Nanobody mutations at a mixed hydrophobic and charged site on SycN

This site asks a binder to cover a hydrophobic patch while also satisfying the positive and negative charges around its rim. The target is the type III secretion chaperone SycN from Verrucomicrobiaceae, and the binder is a 121-residue nanobody. All structures and effects on binding here come from prediction, so they are plausible estimates and not measurements.

Target sequence: MTSLFDETLAEFGRSIGMEGLALRENNALMLDMQRLGTLAVELIGERSEDVSISLIRQIETPDESACARLLELCHYRAPAPFPARVGWTRSGQLLFAVRMDGYLFTLPNMHQALDWLTSLHDQSSTFVRSA

Starting nanobody: QVQLVESGGGLVQAGGSLRLSCAASGFTLRYSDVHWYRQAPGKEREWVAAIRGGNGKTHYADSVKGRFTISRDNAKNTVYLQMNSLKPEDTAVYYCNVELPVISPSENEYWGQGTQVTVSA

Modelled complex:
Amino acid sequence: MTSLFDETLAEFGRSIGMEGLALRENNALMLDMQRLGTLAVELIGERSEDVSISLIRQIETPDESACARLLELCHYRAPAPFPARVGWTRSGQLLFAVRMDGYLFTLPNMHQALDWLTSLHDQSSTFVRSA
Amino acid sequence: QVQLVESGGGLVQAGGSLRLSCAASGFTLRYSDVHWYRQAPGKEREWVAAIRGGNGKTHYADSVKGRFTISRDNAKNTVYLQMNSLKPEDTAVYYCNVELPVISPSENEYWGQGTQVTVSA
Repeated sequence: MTSLFDETLAEFGRSIGMEGLALRENNALMLDMQRLGTLAVELIGERSEDVSISLIRQIETPDESACARLLELCHYRAPAPFPARVGWTRSGQLLFAVRMDGYLFTLPNMHQALDWLTSLHDQSSTFVRSA
Repeated sequence: QVQLVESGGGLVQAGGSLRLSCAASGFTLRYSDVHWYRQAPGKEREWVAAIRGGNGKTHYADSVKGRFTISRDNAKNTVYLQMNSLKPEDTAVYYCNVELPVISPSENEYWGQGTQVTVSA
């Protein structure tokens, strides 16, 4: 029987015009969503029980002030649908990620998470420049 | 099965209003860039307006700016074009065009069949 995770991922794929969307054998996938950025979905935790959803965009190197503002987007108690983290890839790309328990990985929550990550990137564009 | 269906066209007097709809099934418009084009008889297809996937930023041709408003309702998976202060020059078949958020070997965009708008003097 296909796991709930696999079913949700396949449903998400169909909703964006991709049949057969699935994780690779490293329990991760990366998907170029063009103007929205690169989407990464990954199973995490010691028993692969949680899901990490990340959105990545290329930016110009931020200065110290911009870095502080990026951290503020994720630190405050302002209402957010999911706790989010900010980071950078090794090549300097800007990354926002959310983590959710595997049982919460449903198509509605996936859409809400991606909307939130997109919003974070869009808010950041007021003080970081895209590359 | 993927479909785009335009509706809301018709006959209206100059100065009137119409709202066009572009409803999608088989995929979500949430992340797609959606455009409206129009084509009058004997003329080339003309871009009218766009709404971007995700952030919903909107863009308009100069000929319609201030009179037309494009919007998206994610819950209904539908994009709208509100057309106010219509002029006879707006008479055309209006087409919805959707650019998918992902690149694939097959289809990267879809077109609707069009809806007729006729503005009488």

Numbering runs sequentially along each chain and follows no antibody scheme. In the starting model, the binder's CDR1 lies against the target's helices: T28 makes a backbone hydrogen bond with S15, R30 forms a salt bridge with D115, and Y31 sits among I16, M33, L36, H111 and L114. The binder's D33 pairs with R35 in a target loop. In CDR3, L100 and P101 make backbone hydrogen bonds to the target's strand residue Q34, and V102 rests on nearby nonpolar side chains. Each candidate is built on the current lead and compared with it, beginning with this design.

1. Bottom line on G26M with R52A: predicted binding is essentially unaffected. In CDR1, methionine only grazes the target's R14, as glycine does. In CDR2, alanine removes a positive charge from beside the target's R35 but gives up most of the contact with it, while the binder's G53 gains a backbone hydrogen bond to R35. These effects may cancel. Neither mutation is kept.

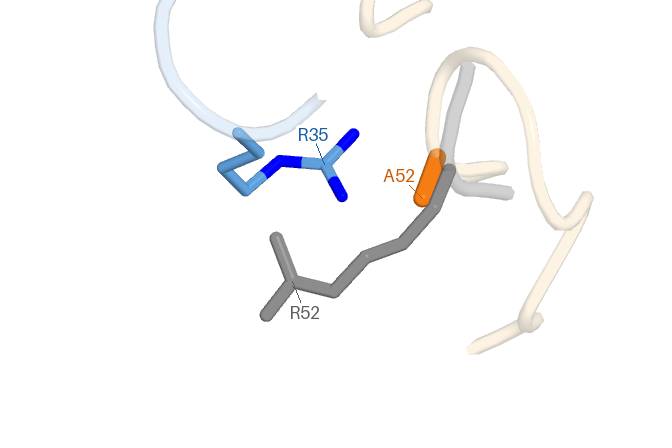
R52A beside the target's R35, with the old side chain in gray, the new one in orange and target residues in blue. These views use one predicted model apiece and draw its polar contacts as dashes; some don't hold up in repeat predictions, and the text doesn't count them.

2. What G54S does to predicted binding is weaken it. This CDR2 glycine lightly brushes the target's T118, whereas serine lies against R35 and L36. The added contact brings no benefit, perhaps because the loop needs the small size or backbone freedom of glycine. G54 stays.

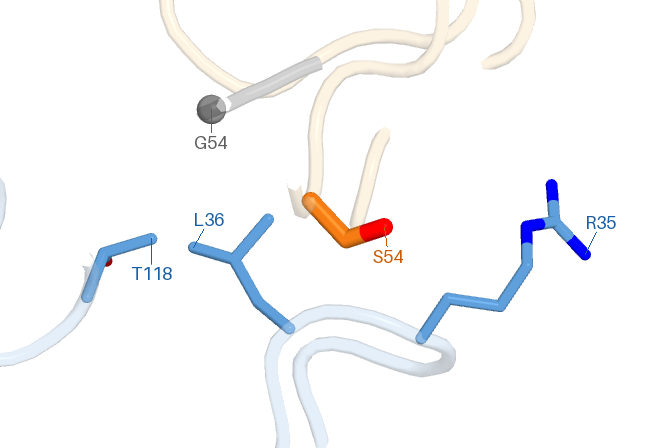
G54S with the target's R35, L36 and T118.

3. Under N55G and I103R, the interface is expected to become stronger. In CDR2, asparagine 55 is just within reach of the target's D122, and glycine makes similarly faint contact with D122 and T118. In CDR3, arginine rests against the target's Q34, as isoleucine does. Glycine may ease the loop's turn, and arginine can donate hydrogen bonds, but the contacts do not show which mutation matters. This candidate becomes the current lead.

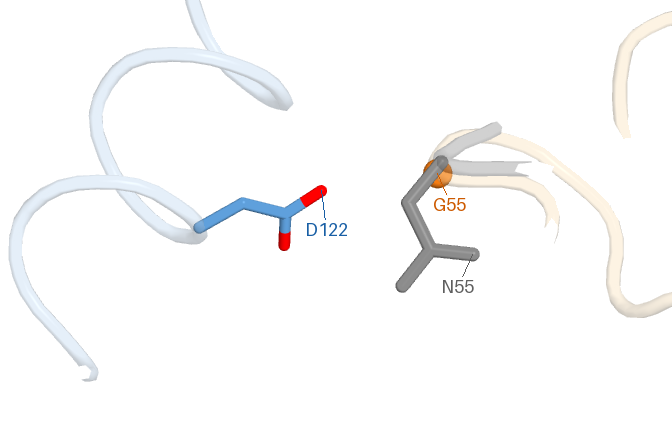
N55G near the target's D122.

4. Should the binder carry F27W and R30Q, its predicted affinity falls sharply. The model no longer places it reliably on the target. In the current lead, F27 skims the target's R14 and S15, while R30 lies against H111 and pairs with D115. Glutamine cannot form that salt bridge, and tryptophan may crowd CDR1, so either could be responsible. Both are dropped.

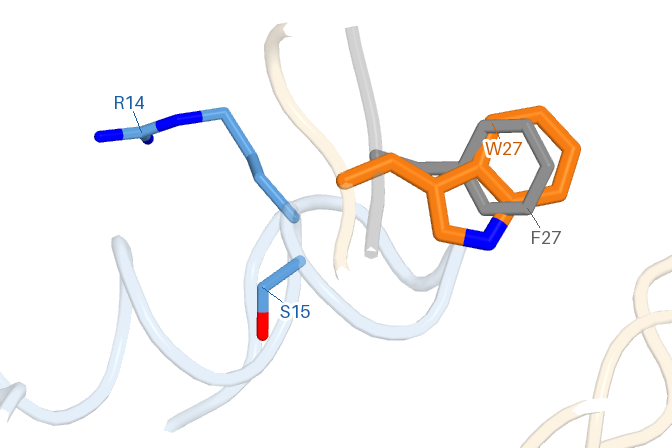
F27W with the target's R14 and S15.

5. What is modeled in this case is G26Q, and it appears to leave binding about as it is. Glutamine, like glycine, has only a glancing contact with the target's R14. This edge of CDR1 seems to have room for a longer side chain but little for it to engage. The current lead is unchanged.

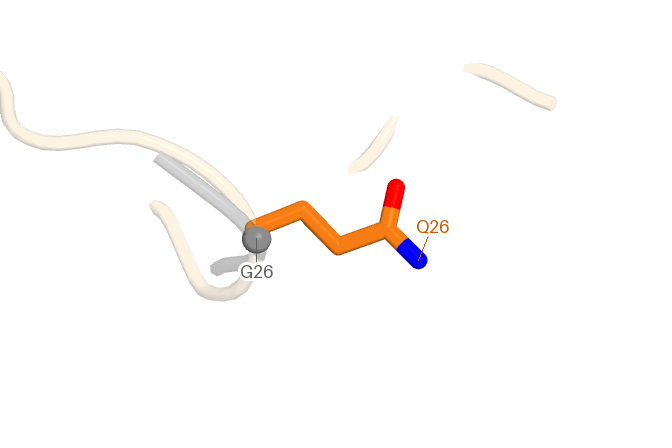
G26Q, with no target residue near enough to be drawn.

6. Bottom line on R30H with G53L: much poorer predicted binding. No dependable bound arrangement emerges. Histidine is shorter than arginine and mostly uncharged, making it an unlikely substitute in the salt bridge with the target's D115. Leucine adds bulk to CDR2 where glycine just reaches the target's L36. The two effects cannot be separated, and neither mutation is kept.

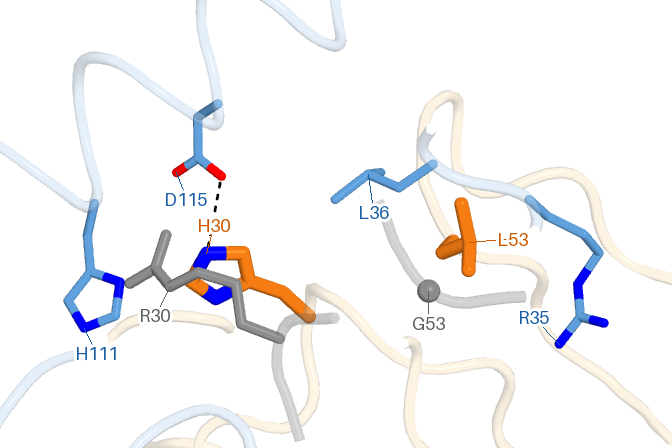
R30H and G53L with the target's R35, L36, H111 and D115.

7. What G54I does to predicted binding is weaken it greatly. The glycine sits at the fringe of the target's L36 and T118, and with isoleucine the binder's position becomes uncertain. A small polar residue and a larger, branched hydrophobic one have now both done worse here, which suggests a constraint of space or backbone shape more than polarity. G54 is retained.

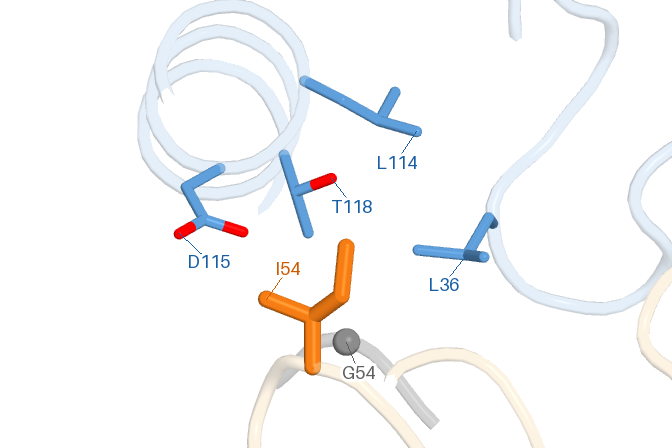
G54I with the target's L36, L114, D115 and T118.

8. Under F27V and R30S, the modeled interface becomes far weaker. Again there is no trustworthy placement from which to read new contacts. Valine removes the ring near the target's R14 and S15, and serine has neither the charge nor the reach to pair with D115. Every R30 replacement so far accompanies a large loss, which points toward the salt bridge, but each comes with a second mutation. The current lead stands.

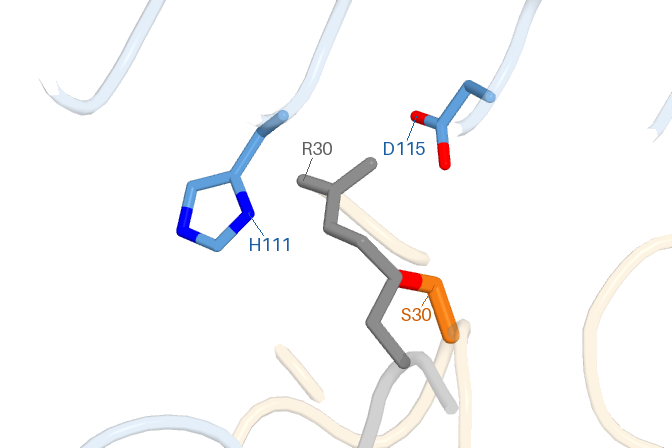
R30S with the target's H111 and D115.

9. Should the binder carry Y31V, its affinity is expected to drop steeply. In the current lead, this CDR1 tyrosine nestles among the target's F12, I16, M33, L36, H111 and L114, and hydrogen bonds to H111. With valine, the model finds no convincing complex. Valine is hydrophobic too, but is probably too short to fill the space and has no hydroxyl for the hydrogen bond. Y31 stays.

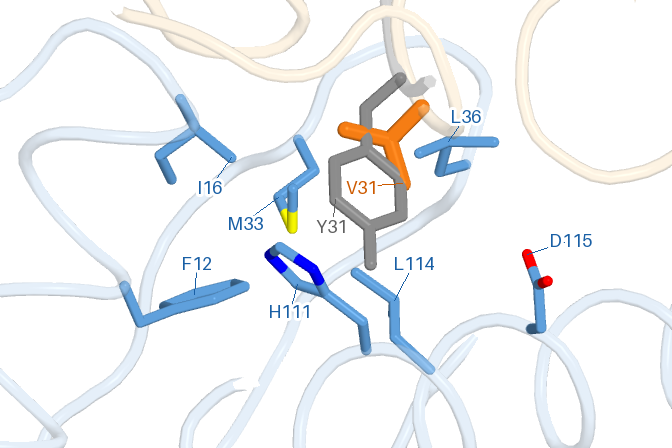
Y31V among the target's F12, I16, M33, L36, H111, L114 and D115.

10. What is modeled in this case is R52E, and it appears to enhance binding. Arginine holds a positive charge close to the target's R35. Glutamate keeps the contact and turns that likely repulsion into a salt bridge. Since alanine, tried alongside G26M, gives no clear gain, supplying an opposite charge seems to matter more than simply removing the like one. R52E joins the current lead.

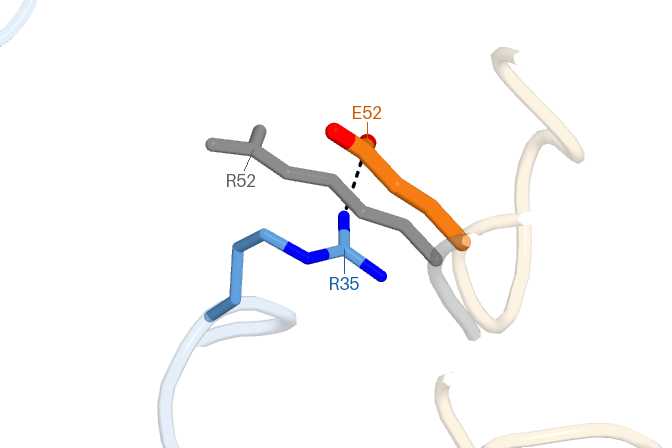
R52E beside the target's R35.

11. Bottom line on V102T with E109N: little change in predicted binding. In CDR3, threonine trades valine's nonpolar contact with the target's M18 and L31 for a backbone hydrogen bond with D32. Position 109 has no lasting target contact either way. CDR1 shifts too: Y31 gains hydrogen bonds to the target's D115 and H111 backbone but leaves F12, while T28 loses its packing against S15 and R30 against H111. The exchange looks roughly even, and neither mutation is adopted.

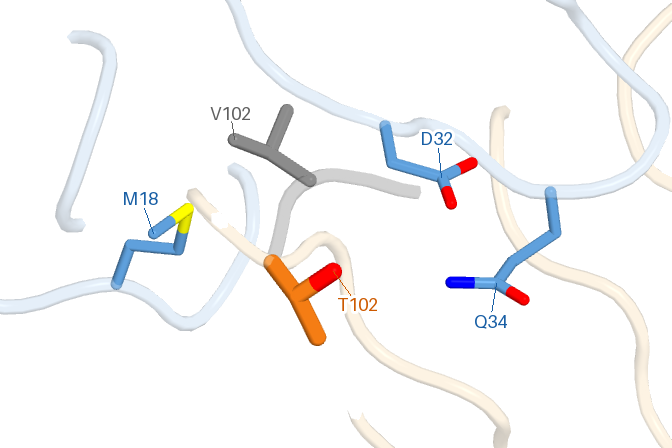
V102T with the target's M18, D32 and Q34, the old binder overlaid on the new pose.

12. What G55E does to predicted binding is weaken it. Glycine only skirts the target's T118 and D122, whereas glutamate presses against D122 and brings two negative charges together. Repulsion is a likely cause, possibly along with lost loop flexibility. An acid suits position 52, but just three residues along CDR2 it faces the wrong partner. G55 stays.

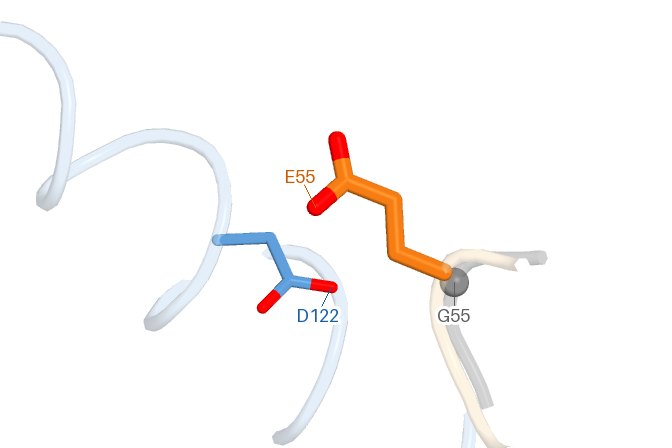
G55E beside the target's D122.

13. Under P105S, the interface is expected to become neither stronger nor weaker. Neither proline nor serine makes persistent contact with the target from this part of CDR3, and the loop apparently tolerates losing the proline's rigidity. The mutation is not carried forward.

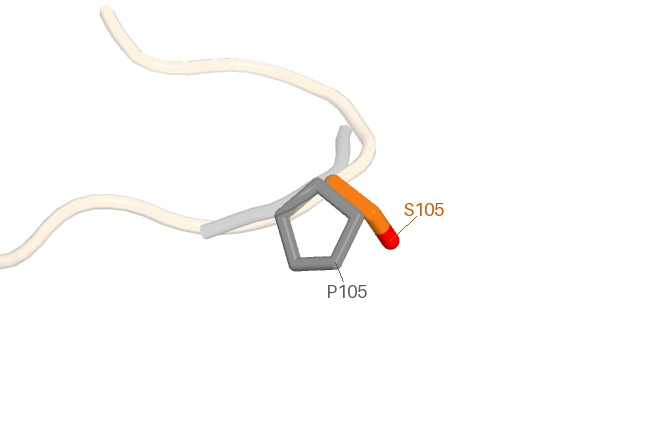
P105S, with no target residue close enough to appear.

14. Should the binder carry R103E, its computed affinity falls a long way. Arginine lies along the target's Q34 and hydrogen bonds to it. Glutamate instead forms a salt bridge with the target's R24 and contacts L29 and L31. Elsewhere, the binder's D33 loses its salt bridge with R35, T28 loses packing against S15, and Y31 leaves F12, although D33 and Y31 gain hydrogen bonds. The new charge pair seems to come at the price of a poorer overall fit. R103 is retained.

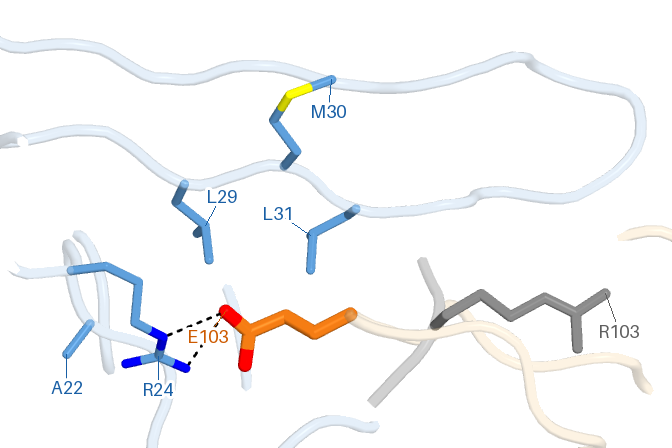
R103E with the target's A22, R24, L29, M30 and L31, the old binder superimposed on the new pose.

15. What is modeled in this case is E109N alone, and it appears to leave binding largely unaffected. Neither side chain engages the target consistently, so removing this CDR3 charge has no obvious interaction to alter. The current lead is unchanged.

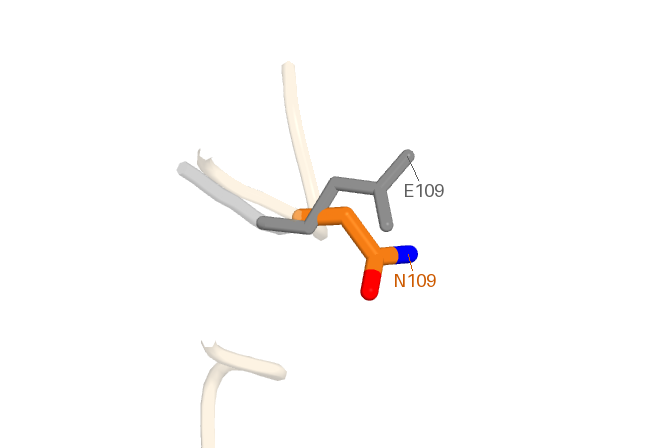
E109N, with no target residue within drawing range.

16. Bottom line on G26Q with E109N: improved predicted binding. Glutamine 26 brushes the target's S15 as well as R14, and position 109 still has no stable contact. Each mutation is about neutral alone, though G26Q is tested singly on an earlier lead. The contacts do not explain the gain, so its cause remains uncertain. Both mutations enter the current lead.

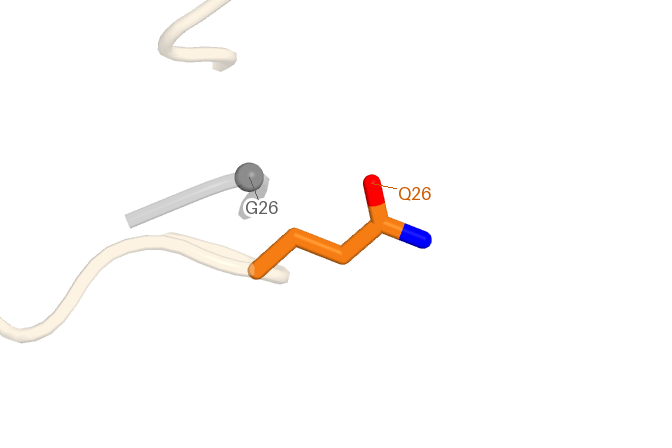
G26Q, with no target residue lying close enough to show.

17. What K57R and V102T together do to predicted binding is weaken it. Position 57 in CDR2 has no sustained target contact as lysine or arginine. Threonine 102 gives up the target's M18 and M33 for the backbone hydrogen bond with D32. Y31 again gains hydrogen bonds to D115 and the H111 backbone, but F27 and T28 lose packing against S15, and the binder's D33 loses its salt bridge with R35. Neither mutation is kept.

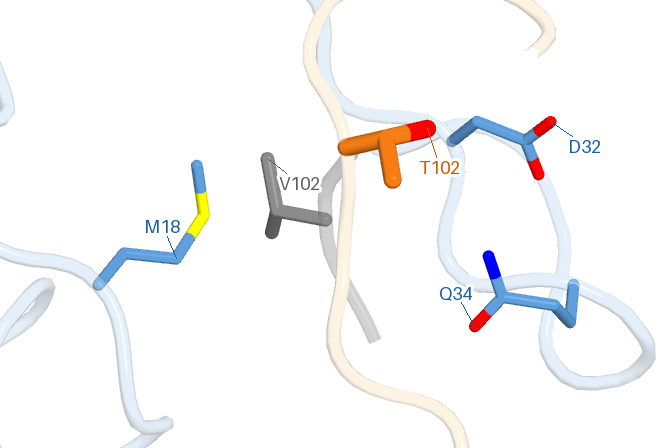
V102T near the target's M18, D32 and Q34, with the old binder laid over the new pose.

18. Under V102T alone, the modeled interface becomes weaker. The same exchange of M18 and M33 for D32 appears, so K57R is not needed to produce a loss. Y31 makes its alternative hydrogen bonds, while F27 and T28 lose packing against the target's S15 and R30 against H111. Threonine is close to valine in shape, but its hydroxyl probably suits the methionines less well. The resulting shift breaks even in candidate 11 and is unfavorable on this lead. V102 stays.

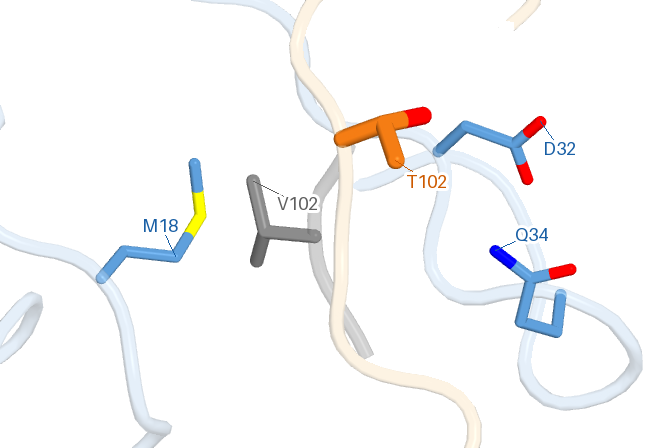
V102T and the target's M18, D32 and Q34, with the old binder aligned to the new pose.

The best design overall is candidate 16, which carries G26Q, R52E, N55G, I103R and E109N. Its predicted binding is far better than that of the starting nanobody, and its interface is modeled with confidence.

Final sequence: QVQLVESGGGLVQAGGSLRLSCAASQFTLRYSDVHWYRQAPGKEREWVAAIEGGGGKTHYADSVKGRFTISRDNAKNTVYLQMNSLKPEDTAVYYCNVELPVRSPSENNYWGQGTQVTVSA

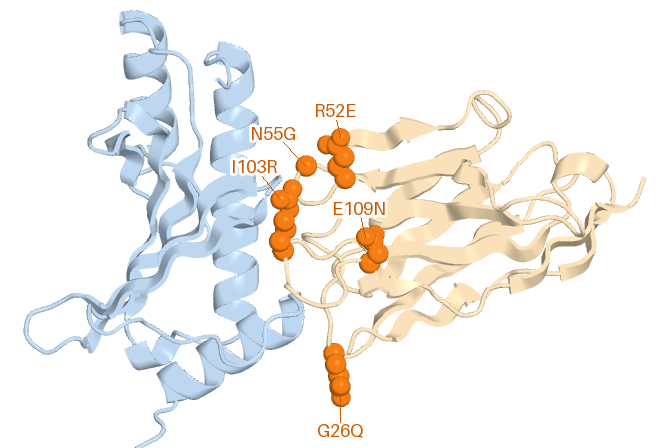
The whole final complex, with the target in pale blue, the binder in pale orange and the side chains that differ from the start as orange spheres.

Against this target, the predictions favor a large aromatic residue with a hydrogen-bonding group at binder position 31, where tyrosine fills the hydrophobic patch and bonds to the target's H111. Around it, F27 lies on the target's S15, I16 and G17, and T28 holds the backbone of S15. CDR3 adds backbone hydrogen bonds from L100 and P101 to the target's Q34, with nonpolar contact from P101 to I16 and M33, and from valine 102 to M18 and M33.

At the rim, the predictions favor complementary charges: acids at binder positions 33 and 52 for the target's R35, and arginine at 30 for D115. Of these, only position 52 is tested in isolation. Arginine is preferred to glutamate at 103, although it has no firm contact in the final model, and glycine is favored at 54 and 55. The changes to avoid are shrinking Y31, adding a side chain at 54, placing an acid at 55 or 103, making 102 polar and, less certainly, replacing R30.